Scientist: How does a nanobody grip a site where greasy side chains and cysteines lie among charges and exposed backbone? The target is a RING-type E3 ubiquitin transferase from Cucurbitaceae, and both chains are numbered sequentially.

Target: MADSRASDGERGKRSPVSGRGKTEAMNVIFSDPQLLDCYICCEPLSAPVFQCENGHIACSSCCTKVQNKCPSCSLSIGYIRCRAIEKVLESIKIPCHNSIYGCKMTMTLNERNDHGSLCTYEPCSCPVSDCLFVGSSEKLCSHFSKKHKNSAKSFSYNSRFTLCLNSGDSYRILQAEKDGALFFLSFTFEIFGNAVTVSRIGPSSSEKKFCYEIKAKTQGSILCLQSIAKEIQGRVEVPPSNRSLLIPNEFFGSSAQTILEFRIWPSY

Starting nanobody: QVQLVESGGGLVQAGGSLRLSCAASGSISNVERVGWYRQAPGKQRELVAAIRRYGKLYYADSVKGRFTLSRDNAKNTVYLQMNSLKPEDTAVYYCNVLKDDFYWGQGTQVTVSS

This is the structural model for those sequences.
């Protein structure tokens, strides 16, 4: 029954305190929101959950990383499953891991594990060196446009554009004009040339795929790669395991420069 | 192998401030977690503050609002600014890094007199 606040006058005081009848739900408030976090990595817990003899709780991967020794008490951790906490987590709805980045979903423990790799609010970090921004893909694009607009080459989808690559370059940032999407151009020095690849900065779950093409020309020769940009969540030190275009040293000439032609477009 | 060296501990009056530093021999830019534990006399170690992989901060309830954790990845150094210190904050403070393994420093003594 809708509790109409309009002109009931006497309404404000209904006693919903009797919500325990047929409903099995109970609203609770944790005074310490970190109570359900792994003691070792400080991330929200998911099954399986392990405990030491003194009750410190941790996720499976962290138990391995501490070599099964609790950081607080040095007692064994990783052998005794804390099934009681797992049952509590199965019974409650808790926010998505990415709620601080804008995800408003609440879910059970099992849904949370499945949702994490599918969440469109997966945090992305700013690709600009020394920038510490982290946020959703949408907020990253806004941040970049406000703080780093001149740090990227703007381009239009399906239109060819060129960049001058110096043999010492390590990366470039590209930004699509239409939607502000950010792309990361990686350059890796190899003995016989430079390896070039394009990645898209965004959530792993993005349904929108982007194809790209790279062309390098020198007198008498053309190299071309067409591939699909893999998703990355920020600046990477080592490119994803993508096929890359290896541009031989001869393409750089005596000036140690070459001009690359690019095209990026949505895949259907 | 990551080696961690703490500094900045000492004796301070209640209400005072100290800044702890932890220098790492290896890169801390891409770690799961970096932070500080402390161990008061006769007690177990407790996690005090941590920076998680994407920069999200953790603080124990007993230090929230008084301690600030930061890091300088270029210097491979982690800092713990401790303000409004209480006698209960007296402990050995240990820097730690969670990476491929869980690494500890040797600890630095902080003593808060009343």
């Amino acid at each position: 029954m809708a509790d109409s606040r309009a002109s009931d006058g006497e309404r404000g005081k209904r006693s919903p305190v009797s919500g325990r009848g047929k409903t099995e739900a109970m609203n609770v408030i944790f005074s310490d929101p970190q109570l359900l976090d792994c003691y070792i990595c400080c991330e929200p817990l998911s099954a399986p959950v392990f405990q030491c003899e003194n009750g410190h709780i941790a996720c499976s991967s962290c138990c391995t990383k501490v070599q099964n020794k609790c950081p607080s008490c040095s007692l064994s951790i990783g052998y005794i499953r804390c099934r009681a906490i797992e049952k509590v987590l199965e019974s409650i709805k808790i926010p998505c891991h990415n709620s601080i980045y804008g995800c408003k979903m609440t879910m059970t423990l099992n849904e949370r594990n499945d949702h994490g790799s599918l969440c469109t609010y997966e945090p992305c970090s700013c690709p600009v060196s020394d920038c510490l921004f982290v946020g959703s893909s949408e907020k990253l694009c806004s941040h970049f446009s406000k703080k780093h607009k001149n740090s990227a080459k703007s381009f239009s989808y399906n239109s060819r554009f060129t960049l001058c690559l110096n043999s010492g370059d390590s990366y470039r940032i590209l930004q699509a004009e239409k939607d502000g999407a950010l792309f990361f151009l990686s350059f890796t020095f190899e003995i016989f040339g430079n390896a070039v690849t394009v990645s898209r900065i965004g959530p792993s779950s993005s349904e929108k795929k982007f194809c790209y093409e790279i062309k390098a020309k020198t007198q008498g020769s053309i190299l071309c790669l067409q591939s699909i940009a893999k998703e990355i969540q920020g600046r990477v030190e080592v490119p994803p395991s993508n096929r890359s275009l290896l541009i031989p040293n001869e393409f750089f000439g005596s000036s140690a420069q070459t001009i690359l032609e690019f095209r990026i477009w949505p895949s259907y | 192998q990551v080696q961690l060296v703490e500094s900045g501990g000492g004796l301070v009056q209640a209400g005072g401030s100290l800044r702890l530093s932890c220098a790492a021999s290896g890169s801390i830019s891409n770690v799961e977690r970096v932070g500080w534990y402390r161990q008061a006399p006769g007690k177990q170690r407790e996690l005090v503050a941590a920076i998680r992989r994407y920069g999200k901060l953790y603080y124990a309830d007993s230090v929230k609002g008084r301690f600030t954790l930061s890091r300088d990845n270029a210097k491979n150094t982690v800092y713990l600014q401790m303000n409004s210190l209480k006698p209960e904050d007296t402990a050995v403070y240990y820097c730690n890094v969670l990476k491929d393994d869980f690494y500890w420093g040797q600890g630095t003594q902080v003593t808060v007199s009343s």

Colleague: It has to match oily and polar patches at once. Every structure and outcome here is computed, and none is measured.

Scientist: What's the predicted verdict on the binder substitution L98R?

Colleague: Very unfavorable, with no reliable pose. In CDR3, L98 rests against the target's I40, C41 and K65. Arginine probably puts a charge on an oily patch, beside an already positive lysine.

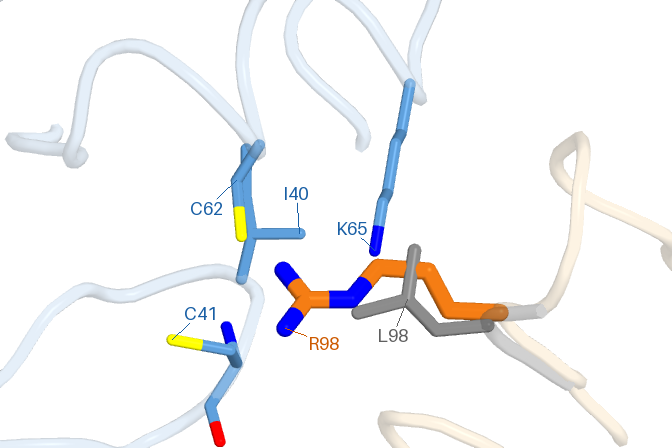
L98R laid onto the earlier pose near target I40, C41 and K65, with the old side chain gray, the new orange and the target blue. These views use one predicted model apiece and draw its polar contacts as dashes; the description keeps to bonds found in a majority of the models.

Scientist: Is predicted binding lower or higher after D101S?

Colleague: Essentially the same. This CDR3 aspartate only grazes the target's K65 and Q67, and serine still grazes K65, so the charge seems dispensable.

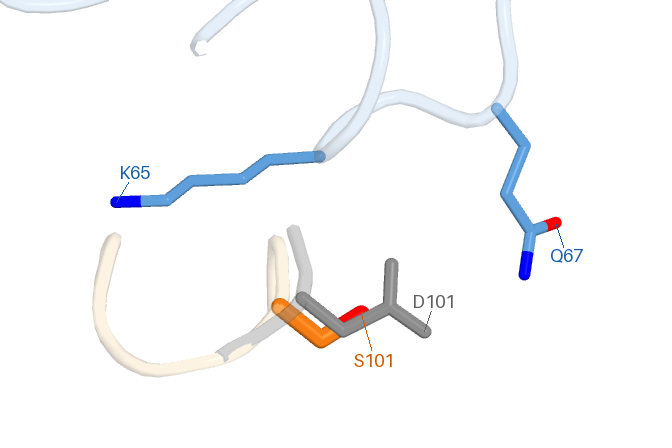
D101S beside target K65 and Q67.

Scientist: Keep, cut or indifferent on Y54F+Y58T+D101H+F102W?

Colleague: Cut; predicted binding worsens sharply, and the pose is uncertain. Binder positions 54 and 101 were peripheral, but Y58 lay against the target's Q34 and C42, and F102 against I40, V66 and P71. Threonine may fall short or tryptophan crowd; neither is isolated.

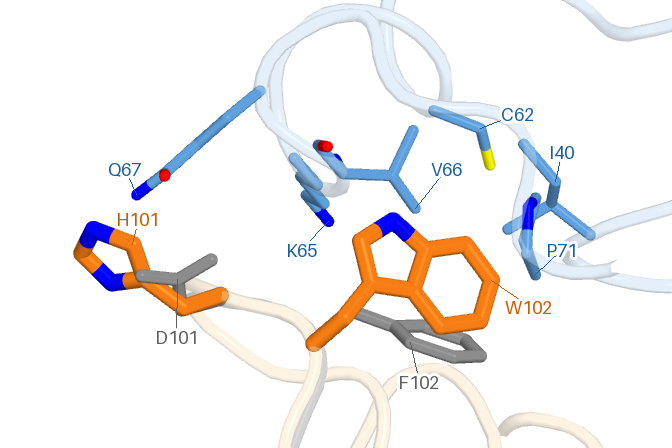
F102W and D101H laid onto the earlier pose near target I40, K65, V66 and P71.

Scientist: Does R33W+A50V+Y54I+K56I give the target a stronger partner?

Colleague: No, a far weaker one is predicted, without a dependable pose. R33 in CDR1 hydrogen-bonded to the target's I40 backbone, while the other three made little contact. Tryptophan may not reproduce that bond, though any of them could contribute.

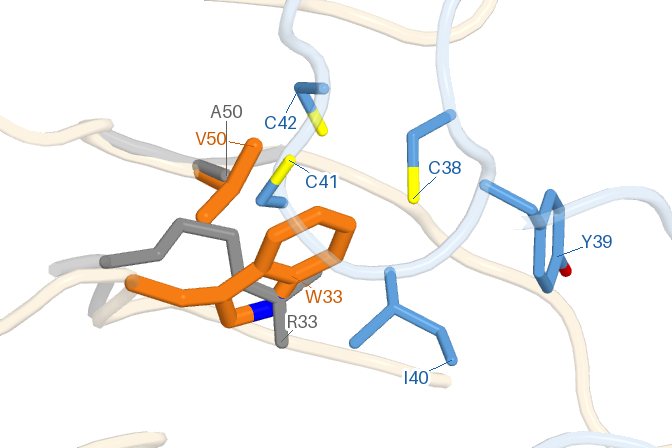
R33W and A50V laid onto the earlier pose near target I40, C41 and C42.

Scientist: What's the verdict on R33N+A50G+Y58S+L98F?

Colleague: Much weaker predicted binding, and no trustworthy pose. The binder's R33, Y58 and L98 together covered the target's I40 through C42. Shortening two and enlarging the third plausibly spoils that fit, but the blame is unresolved.

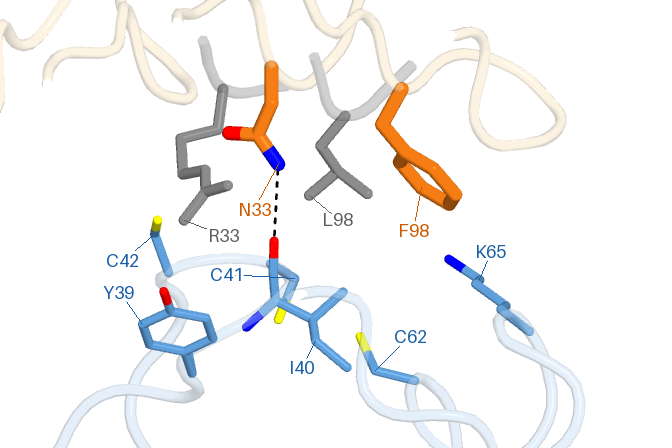
R33N and L98F near target I40, C41, C42 and K65.

Scientist: Lower or higher binding after R52S?

Colleague: Higher, as modelled, so this becomes the reference. The CDR2 arginine formed a salt bridge with the target's E43 and a hydrogen bond to the C42 backbone. Serine gives up both and hydrogen-bonds to E43. Perhaps a small side chain lets the loop settle better.

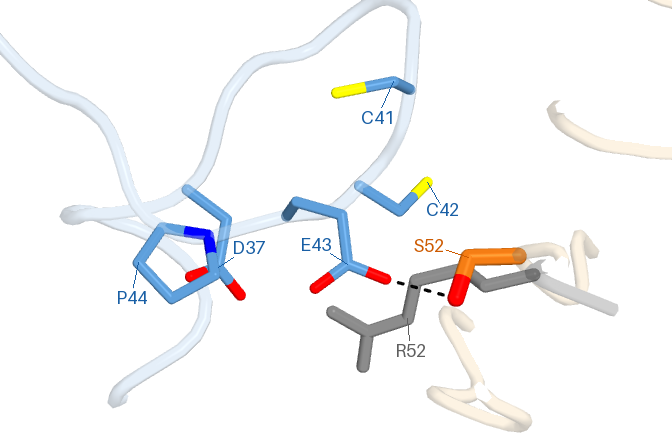
R52S beside target C42 and E43.

Scientist: Your call on V31A+Y54N+K56R+D101R?

Colleague: Keep all four as the new reference; predicted binding improves. Binder N54 adds a hydrogen bond to the target's E43, where tyrosine only leaned. R56 retains the salt bridge to D37 that lysine makes in the preceding reference, adding a bond to the C42 backbone and contact with E43 and P44, despite approaching the target's positive R112. Positions 31 and 101 hardly engage, so CDR2 is the likely, unproven source.

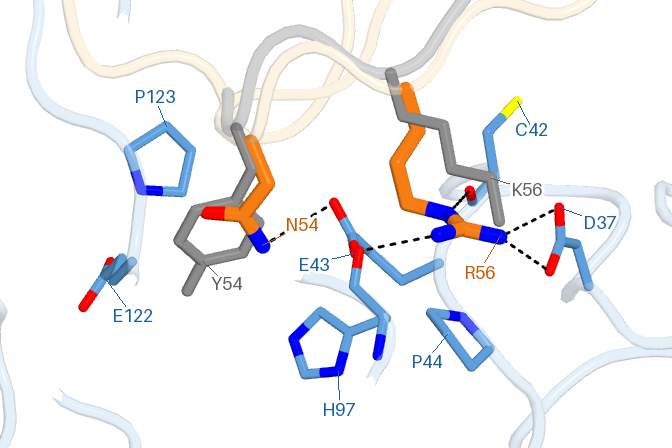
K56R and Y54N, with the old binder laid onto the new pose, near target D37, C42, E43 and P44.

Scientist: Does R33K make a stronger partner than that?

Colleague: Yes, by prediction, and it joins the reference. Lysine preserves the bond to the target's I40 backbone and contact with C41, but leaves C42. The binder's K99 gains a backbone bond to K65, while its Y59 loses one to Q34. These trades don't clearly explain the gain.

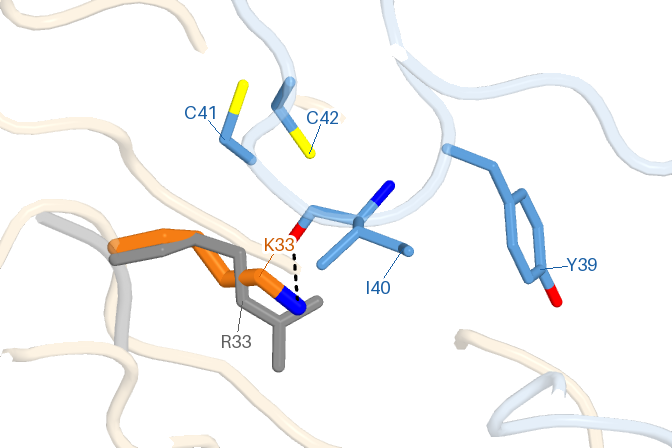
R33K near target I40, C41 and C42.

Scientist: What's the verdict on S29A+R56K+Y58H+F102M?

Colleague: No real predicted change, so the reference stands. Binder K56 retains only the salt bridge to the target's D37, but H58 hydrogen-bonds to D37 and the C42 backbone, possibly compensating. M102 holds V66 and P71, losing I40 and a backbone bond to K65. Position 29 stays clear.

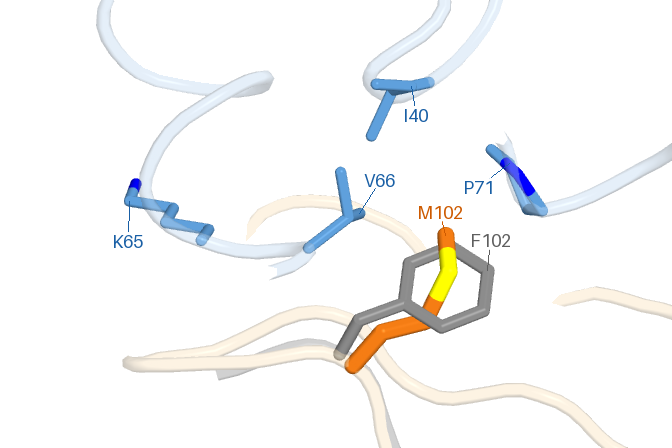
F102M near target I40, K65, V66 and P71.

Scientist: Is binding lower or higher with Y58R?

Colleague: Neither, in the prediction. Tyrosine rests on the target's Q34; arginine hydrogen-bonds to it and also reaches Y39 and C42. Extra contacts may just offset the cost of restraining a flexible side chain.

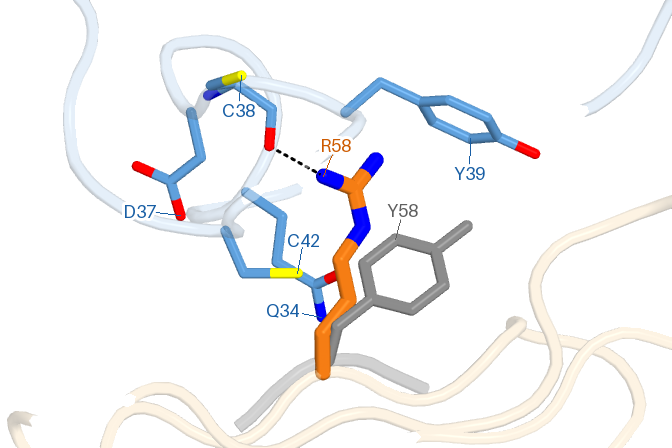
Y58R near target Q34, Y39 and C42.

Scientist: Keep, cut or indifferent on N54S?

Colleague: Indifferent; computed binding is flat. Asparagine hydrogen-bonds to the target's E43, and serine does so through both side chain and backbone. Either small polar residue seems adequate.

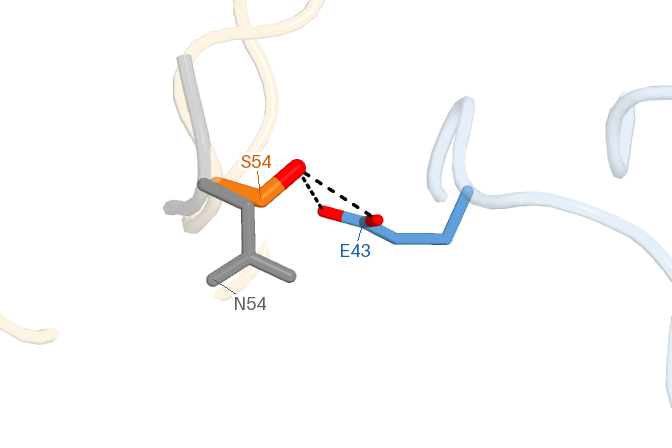
N54S beside target E43.

Scientist: Does R53A give a stronger partner?

Colleague: No, a predicted equivalent. Both side chains merely brush the target's E43, suggesting this CDR2 charge contributes little.

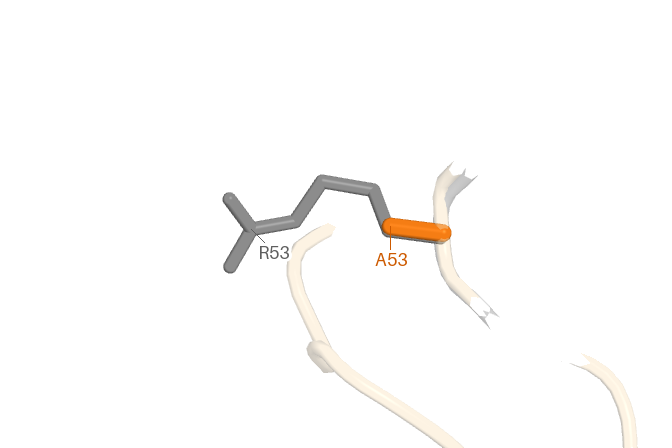
R53A, with no target residue close enough to draw.

Scientist: And the verdict on R101T?

Colleague: No real change is expected. Arginine skims the target's K65, whereas threonine hydrogen-bonds to its backbone. But binder residues 99 and 102 lose their backbone bonds to K65, so this and gains elsewhere may cancel out.

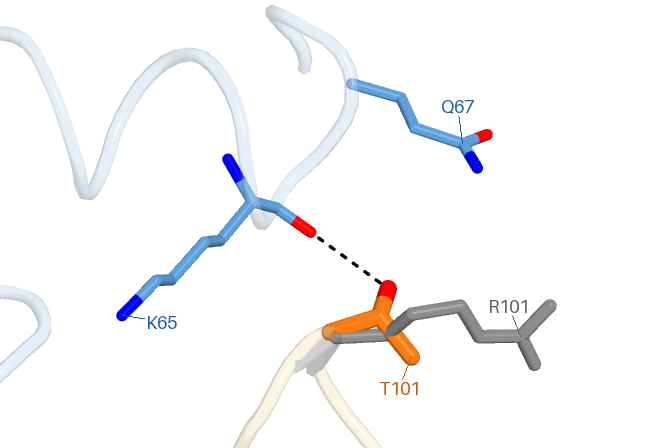
R101T near target K65 and Q67.

Scientist: Lower or higher after S52F?

Colleague: Predicted binding is far lower, with no credible pose. Phenylalanine cannot replace serine's hydrogen bond to the target's E43. Since arginine also trails serine here, the spot probably favors something small and polar.

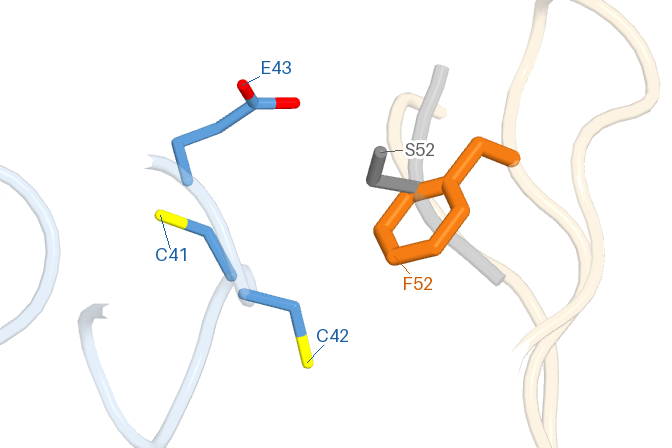
S52F near target C41, C42 and E43.

Scientist: Your call on A50R+N54K+R56I+L57F?

Colleague: Cut; modelled binding drops steeply. Binder R50 reaches the target's C42 and K54 forms a salt bridge with E43. However, I56 abandons D37, C42, E43 and P44, F57 loses a backbone bond to Q34, and the binder's S52 and L47 lose their bonds to E43 and Y39. The new contacts apparently cannot replace that network.

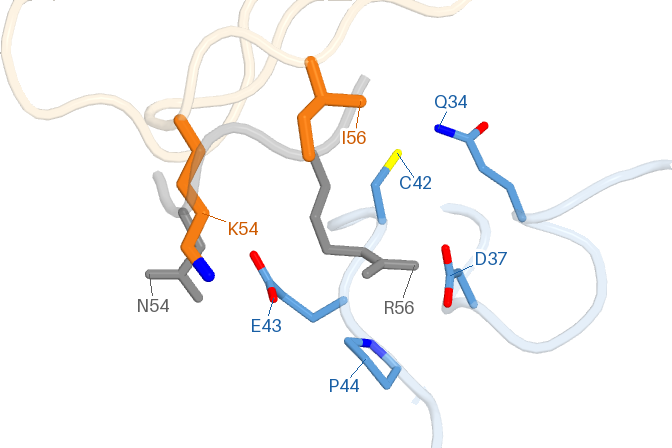
R56I and N54K near target D37, C42, E43 and P44.

Scientist: Does E32D+N54S+Y59S+F102M make a stronger partner than the reference?

Colleague: Yes, a stronger one is predicted, and all four stay. Binder D32 preserves the salt bridge to the target's K65, and S59 bonds through its backbone to Q34, which tyrosine only grazed. S54 and neighboring R53 add backbone bonds to E43. M102 retains V66 and P71 but loses I40 and its K65 bond. N54S alone was neutral, and no single substitution can take the credit.

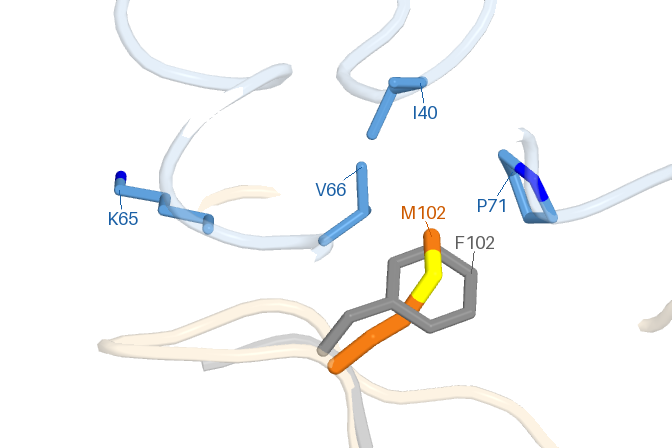
F102M beside target I40, K65, V66 and P71.

Scientist: Which design is best overall?

Colleague: That one, with predicted binding far better than the start and a moderately confident interface. It carries V31A+E32D+R33K+R52S+Y54S+K56R+Y59S+D101R+F102M.

Final nanobody: QVQLVESGGGLVQAGGSLRLSCAASGSISNADKVGWYRQAPGKQRELVAAISRSGRLYSADSVKGRFTLSRDNAKNTVYLQMNSLKPEDTAVYYCNVLKDRMYWGQGTQVTVSS

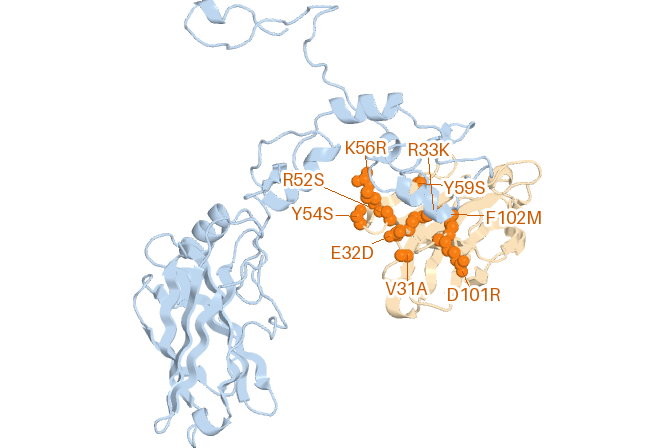
The final complex, target pale blue and binder pale orange, with side chains that differ from the start as orange spheres.

Scientist: So what does this target want?

Colleague: The predictions favor small polar residues at binder positions 52 and 54 facing the target's E43, a positive residue at 56 for D37, lysine at 33 for the I40 backbone, and an acid at 32 for K65. They favor leucine at 98 over I40 and C41, with methionine or phenylalanine at 102 over V66 and P71. The binder's framework residues Y37, Q44, R45, L47 and W104 hold the target's Y39 and P71 through C73, though none was varied. Binder positions 53 and 101 look tolerant, and 58 accepts tyrosine or arginine. The predictions argue against arginine at 98, bulk at 52 and, less certainly, combinations that strip away the polar contacts at 33 or 56.